Q: The target is a magnesium chelatase domain-containing protein from Bacilli, possibly a single domain of it, and the binder is a nanobody.

Target: KPTDVIIGEVGLTGEVRRVSRIEQRVMEAAKLGFKRAIIPERNIGGWNPPDDIEIIGVKNVAEALHKTLGG

Starting design: EVQLVESGGGLVQPGGSLRLSCTASGMIYEIKGLGWYRQAPGNQRELAATINSRGVKDYADSVKGRFTISRDKNTVYLQMNSLKPEDTAVYYCHLLEEPSEPYYLTYWGQGTQVTVSS

Predicted starting complex, target first:
Amino acid sequence: KPTDVIIGEVGLTGEVRRVSRIEQRVMEAAKLGFKRAIIPERNIGGWNPPDDIEIIGVKNVAEALHKTLGG
Amino acid sequence: EVQLVESGGGLVQPGGSLRLSCTASGMIYEIKGLGWYRQAPGNQRELAATINSRGVKDYADSVKGRFTISRDKNTVYLQMNSLKPEDTAVYYCHLLEEPSEPYYLTYWGQGTQVTVSS
Repeated sequence: KPTDVIIGEVGLTGEVRRVSRIEQRVMEAAKLGFKRAIIPERNIGGWNPPDDIEIIGVKNVAEALHKTLGG
Repeated sequence: EVQLVESGGGLVQPGGSLRLSCTASGMIYEIKGLGWYRQAPGNQRELAATINSRGVKDYADSVKGRFTISRDKNTVYLQMNSLKPEDTAVYYCHLLEEPSEPYYLTYWGQGTQVTVSS
């Protein structure tokens, strides 16, 4: 079962776009038991992430997939 | 539980062909993408080919014209022609699933080795 979740709009070229209500969405992911939330880097900042989930900012799907592999 | 089962790798001479297949099974809500990524020793995992839910195909520049991705329901195929030594890598099947907007989950197969060597 995946412990990583990607939160964002994924475009046709693989870009990961900013999404609304990122703090609420990350809190929901933490409650569901995910350990890492991979989110648009443009959503980083301006809010306080939960302590029980790691936040990783990315620009595109390739970077997101690289992070899910531990690299 | 979602599982990705890959097949079709092996050893082939330069100029040869291989066909990879991967079947996704289990409870899958919405497939947003299926495809293949590859990783050569010492390198990062990189895109080889993907096909999205609208049938749009995306290829790495290094394989365009030589590789063809296709999909039949939950099975994705990669036809690899005119293989070169630089195509040597472990090829990983990849599923991008959207269980609910805007959440995505990624799944990876265990990998199948492709070795192109004379």

How does the design sit?

A: Every structure and binding effect here is a computational prediction, with nothing measured. Numbering runs sequentially along each chain, without an antibody scheme. The binder's CDR3 lies along a target strand, with backbone hydrogen bonds from Pro102 to the target's Gly8 and from Tyr104 to Ile6. Its framework residues Tyr37, Arg45 and Trp108 cover the target's helical Leu65 and Leu69.

Q: In the binder, Arg54 grazes the target's Leu12, Pro102 rests on Gly8 and Arg25, and Tyr107 meets Pro2. Is predicted binding worse or better with Arg54→Met, Pro102→Thr and Tyr107→Leu?

A: Far worse. The mutant has no reliable placement on the target, so no contacts explain the loss, and no single replacement can be blamed.

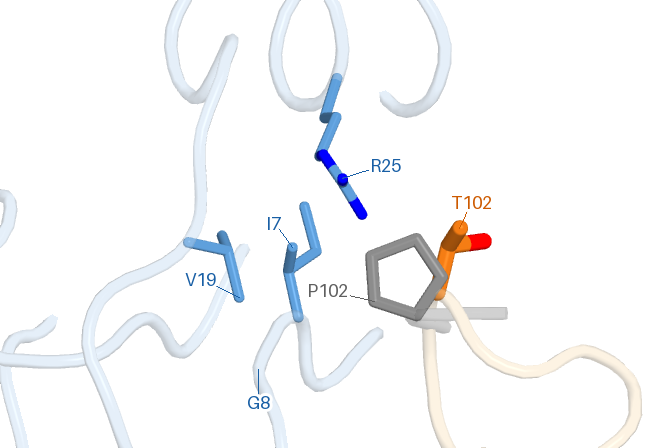
Pro102→Thr near the target's Ile7, Gly8, Val19 and Arg25, with the old side chain gray, the new one orange and target residues blue. Here and below, any dashes link polar atoms that lie close in one sampled model; a bond that most other predictions lack is treated as absent in the text.

Q: The binder's Tyr103 lies against Val5, Ile7 and Arg25 and hydrogen-bonds to Glu28. How would Tyr103→Asp change the interaction?

A: It would greatly weaken it, by prediction, leaving no dependable pose. Aspartate probably suits neither the greasy Val5 and Ile7 nor the negative Glu28.

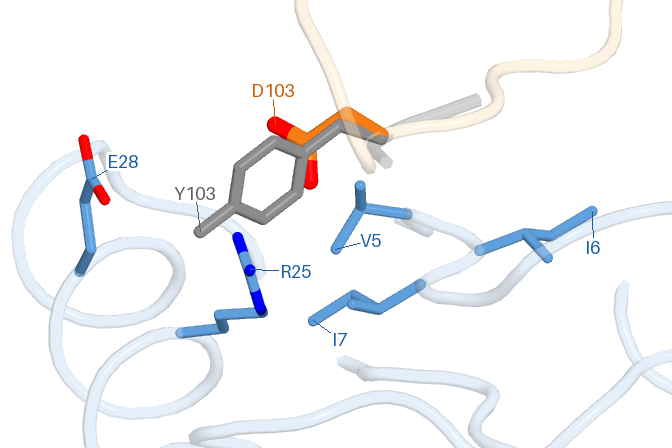
Tyr103→Asp laid onto the earlier design's pose, beside the target's Val5, Ile7, Arg25 and Glu28.

Q: Take Pro102→Gly with Tyr107→Pro, where the old residues touch Gly8, Arg25 and Pro2. Is this a better binder than the best design so far?

A: No, it is predicted to be far poorer, with no settled position. Glycine may loosen the loop and proline may distort it, but their effects cannot be separated.

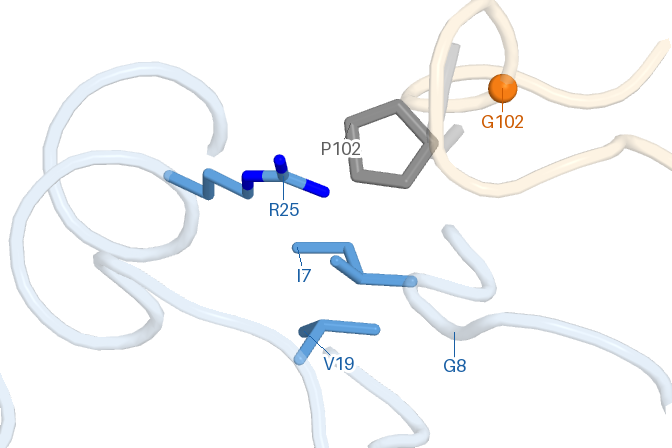
Pro102→Gly near the target's Ile7, Gly8, Val19 and Arg25.

Q: What is the verdict on Tyr103→Leu, replacing the ring that spans Val5, Ile7, Arg25 and Glu28?

A: Strongly detrimental in the prediction, and the pose is uncertain. Hydrophobicity alone seems insufficient here, perhaps because leucine lacks a flat ring to lay against Arg25.

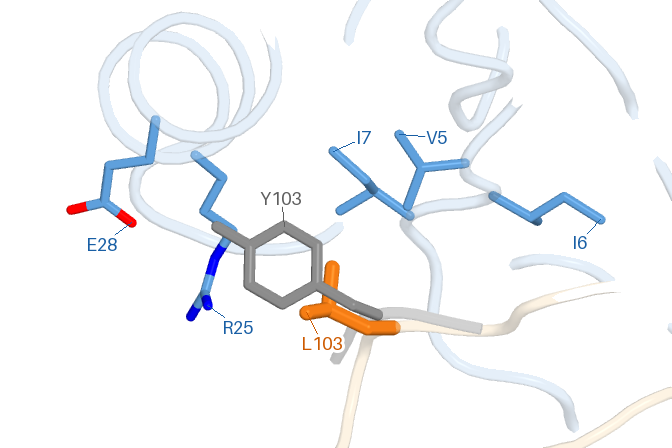
Tyr103→Leu among the target's Val5, Ile7, Arg25 and Glu28.

Q: The binder's Pro102 sits on Gly8 and Arg25, and Thr106 on Leu65. Are Pro102→Phe and Thr106→Val likely to make it stickier?

A: Yes, likely much stickier, and this becomes the best design so far. Phe102 keeps the backbone bond and covers Gly8, Glu9 and Val19, while Val106 touches Leu65 and Thr68. The binder's Arg54 also settles against Leu12, and Trp108 hydrogen-bonds to Thr68. More buried nonpolar surface plausibly explains the gain, though the credit belongs to the pair.

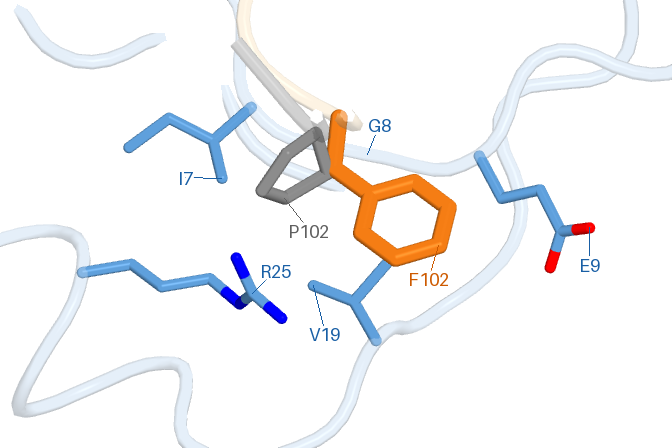
Pro102→Phe beside the target's Gly8, Glu9, Val19 and Arg25.

Q: On that background, Tyr103 still contacts Val5, Ile7, Arg25 and Glu28. Is binding worse or better with Tyr103→His?

A: Neither; predicted binding is about the same, so tyrosine stays. Histidine keeps the packing but loses the bond to Glu28. A flat ring may matter more than that bond, although aspartate and leucine are judged on a weaker background.

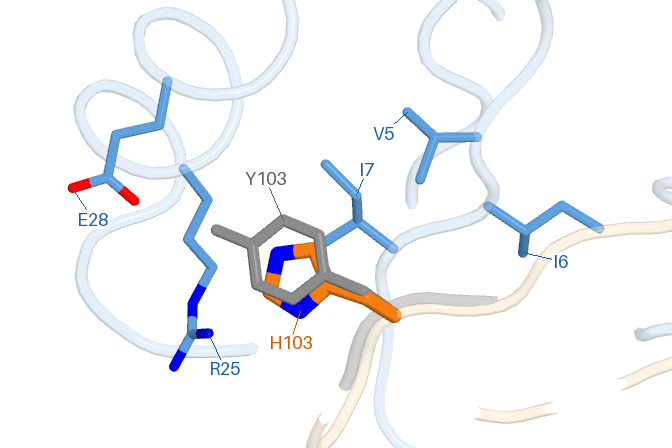
Tyr103→His among the target's Val5, Ile7, Arg25 and Glu28.

Q: The binder's Leu105 nestles among Pro2, Val5 and Phe34. How would Leu105→His change the interaction?

A: It is expected to weaken it. Histidine keeps Pro2 and Phe34 but loses Val5, and a new bond from the binder's Tyr104 to the Gly8 backbone does not compensate. This oily patch probably prefers a nonpolar side chain.

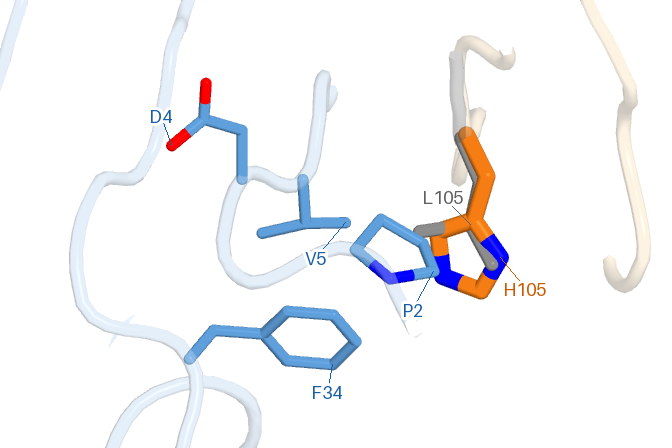
Leu105→His near the target's Pro2, Val5 and Phe34.

Q: In the binder, His94 touches Leu65, Tyr104 lies over Ile6 and Val10 and bonds to both backbones, and Val106 meets Leu65 and Thr68. Do His94→Val, Tyr104→Val and Val106→Asn make a better binder?

A: No, a far poorer one by prediction, with no trustworthy pose. Shrinking two side chains and making another polar may strip away hydrophobic cover, but their shares are unknown.

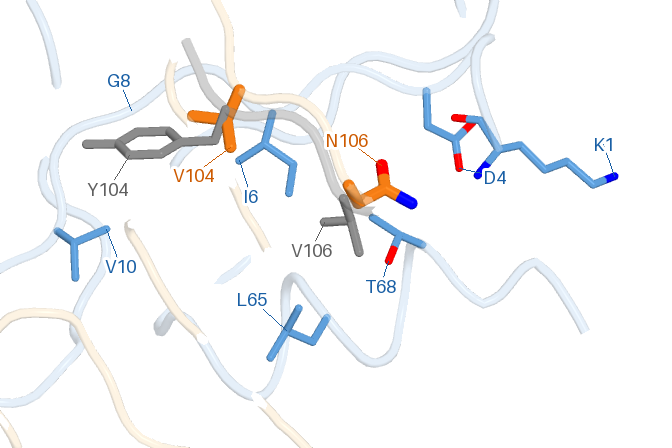
Tyr104→Val and Val106→Asn near the target's Ile6, Val10, Leu65 and Thr68.

Q: The binder's Tyr107 leans on Pro2. Verdict on Tyr107→Phe?

A: Neutral, as modelled, and tyrosine is retained. Phenylalanine still meets Pro2, suggesting the hydroxyl is dispensable. Hydrogen bonds appear from the binder's Tyr37 to the target's Ala62 and from Arg45 to His66, without evident benefit.

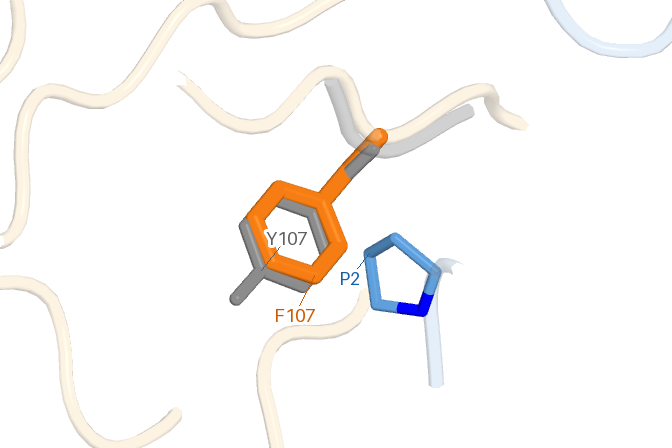
Tyr107→Phe against the target's Pro2.

Q: The binder's Phe102 covers Gly8, Glu9 and Val19, and Leu105 touches Pro2, Val5 and Phe34. Are Phe102→Pro and Leu105→Ala likely to make it stickier?

A: No, likely far less sticky, and it cannot be placed with confidence. The starting design docks with Pro102, which casts suspicion on the small Ala105, but neither replacement is isolated.

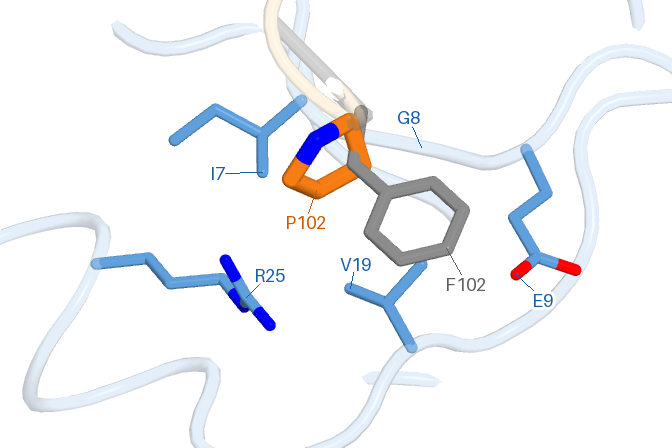
Phe102→Pro near the target's Gly8, Glu9, Val19 and Arg25.

Q: Lys32, in the binder's CDR1, has no lasting contact with the target. Is binding worse or better with Lys32→Asn?

A: Better, in the prediction, making this the best design so far. Asn32 only brushes Val10, and the binder's Tyr103 loses its contact with Val5, so the contacts do not explain the gain.

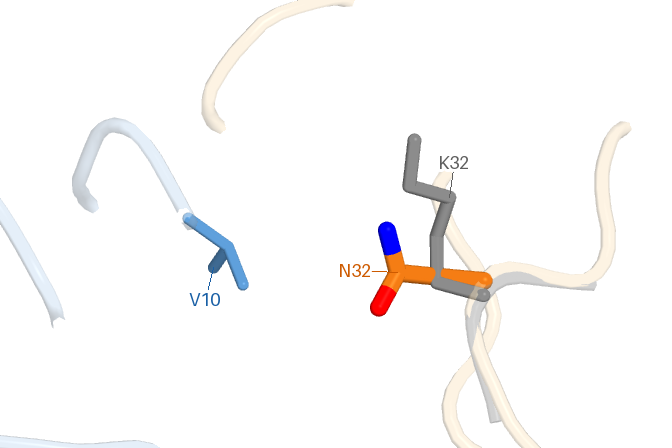
Lys32→Asn near the target's Val10.

Q: With Asn32 in place, how would Phe102→Tyr change the interaction at Gly8, Glu9 and Val19?

A: It likely wouldn't change it, so phenylalanine stays. Tyrosine keeps those contacts and the backbone bond, and also reaches Arg25. The ring common to both apparently does the work.

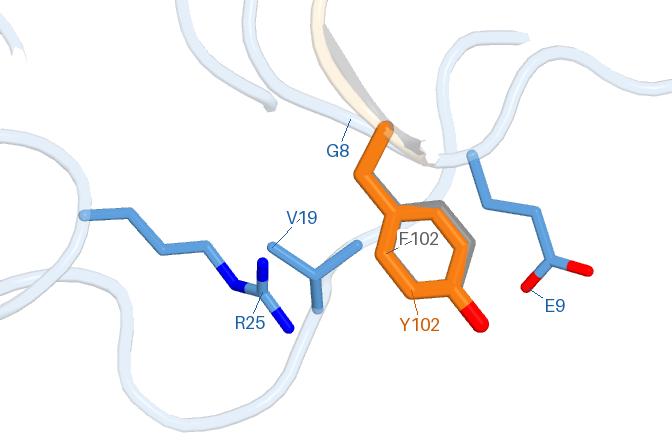
Phe102→Tyr beside the target's Gly8, Glu9, Val19 and Arg25.

Q: The binder's Glu101 skims Arg25, while Tyr104 covers Ile6 and Val10. Is the version with Glu101→Tyr and Tyr104→Ser a better binder?

A: No, it is computed to be far poorer. Tyr101 also just skims Arg25, and Ser104 keeps the backbone bond to Ile6 but loses the packing. Nearby, the binder's Leu96 leaves Val61, Phe102 trades Gly8 for Arg25, and Tyr103 trades Arg25 for Val5. Losing the ring at 104 is the likelier cause, though it is not tested alone.

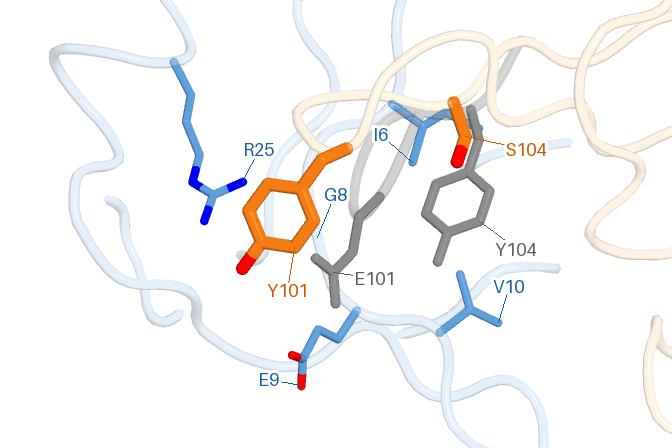
Tyr104→Ser and Glu101→Tyr near the target's Ile6, Glu9, Val10 and Arg25.

Q: The binder's Arg54 rests against Leu12, while Glu98 and Pro99 make no consistent contact. Verdict on Arg54→Tyr, Glu98→Gln and Pro99→Ile?

A: Beneficial, by prediction, and all three enter the best design so far. Tyr54 lies on Leu12, while Gln98 and Ile99 stay clear of the target. Phe102 now reaches Arg25, and Tyr103 regains Val5 and bonds to the Arg25 backbone. A ring may suit Leu12, or CDR3 may sit better; the mutant cannot distinguish these.

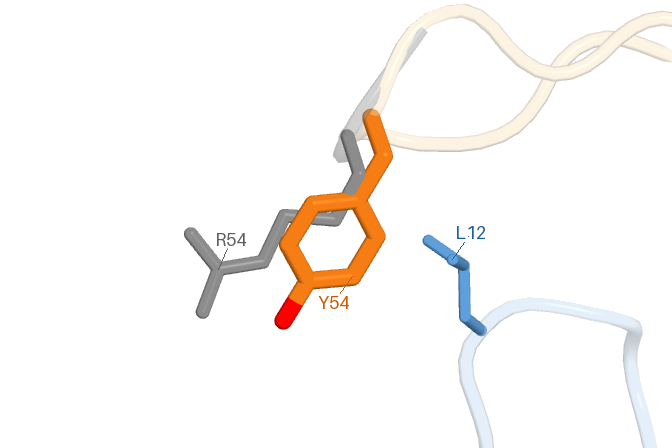
Arg54→Tyr beside the target's Leu12.

Q: Now Tyr54 touches Leu12, Ile99 has no steady partner, and Val106 meets Leu65 and Thr68. Are Tyr54→Arg, Ile99→Pro and Val106→Thr likely to make the binder stickier?

A: No, likely less sticky. Arg54 still touches Leu12 and Pro99 stays clear, but Thr106 keeps only Leu65, and the binder's Trp108 loses its bond to Thr68. That hints that valine helps seat the binder on this helix, though the other reversals may contribute.

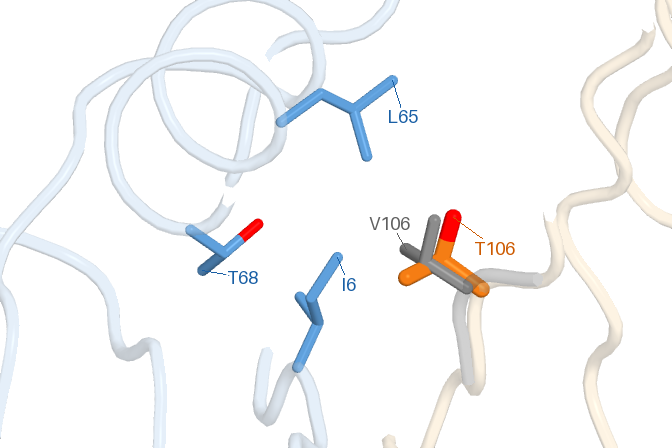
Val106→Thr near the target's Ile6, Leu65 and Thr68.

Q: The binder's Phe102, Tyr103 and Tyr104 cover the target from Val5 to Val10, plus Val19, Arg25 and Glu28. Is predicted binding worse or better with Phe102→Gly, Tyr103→His and Tyr104→Asn?

A: Far worse, with no credible pose. Histidine alone is tolerated on an earlier background, so losing the flanking rings is the more probable cause.

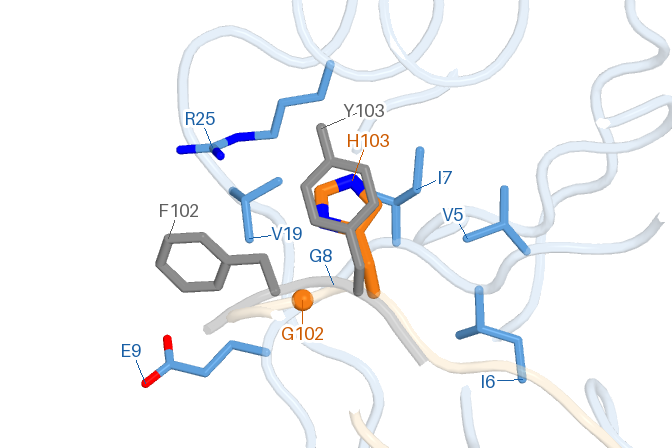
Phe102→Gly and Tyr103→His laid onto the earlier design's pose, near the target's Val5, Ile7, Gly8, Val19 and Arg25.

Q: Which design is best overall?

A: The one carrying Lys32→Asn, Arg54→Tyr, Glu98→Gln, Pro99→Ile, Pro102→Phe and Thr106→Val. It is predicted to bind far better than the start, with a confidently modelled interface.

Final design: EVQLVESGGGLVQPGGSLRLSCTASGMIYEINGLGWYRQAPGNQRELAATINSYGVKDYADSVKGRFTISRDKNTVYLQMNSLKPEDTAVYYCHLLEQISEFYYLVYWGQGTQVTVSS

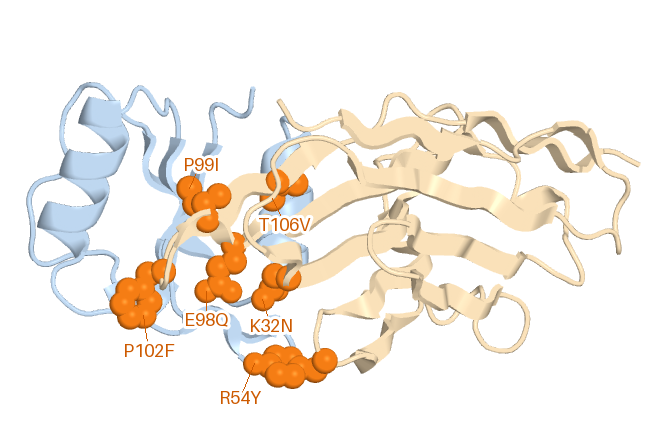
The final complex, with the target pale blue, the binder pale orange and side chains that differ from the start as orange spheres.

Q: What does this target want from a binder?

A: The predictions favor a CDR3 that pairs its backbone with the target's Ile6 and Gly8 and presents a run of rings. That means phenylalanine or tyrosine at binder position 102 over Gly8 and Val19, tyrosine or histidine at 103 against Ile7 and Arg25, and tyrosine at 104 over Ile6 and Val10. Leucine suits 105, beside Val5 and Phe34, and either phenylalanine or tyrosine suits 107, on Pro2.

The framework covers the target's Leu65 and Leu69. Asn32 is favored for unclear reasons, while support for Val106, Tyr54, Gln98 and Ile99 comes only from combined replacements. The predictions disfavor aspartate or leucine at 103, histidine at 105, and combinations that strip the ring from 104 or shrink 105.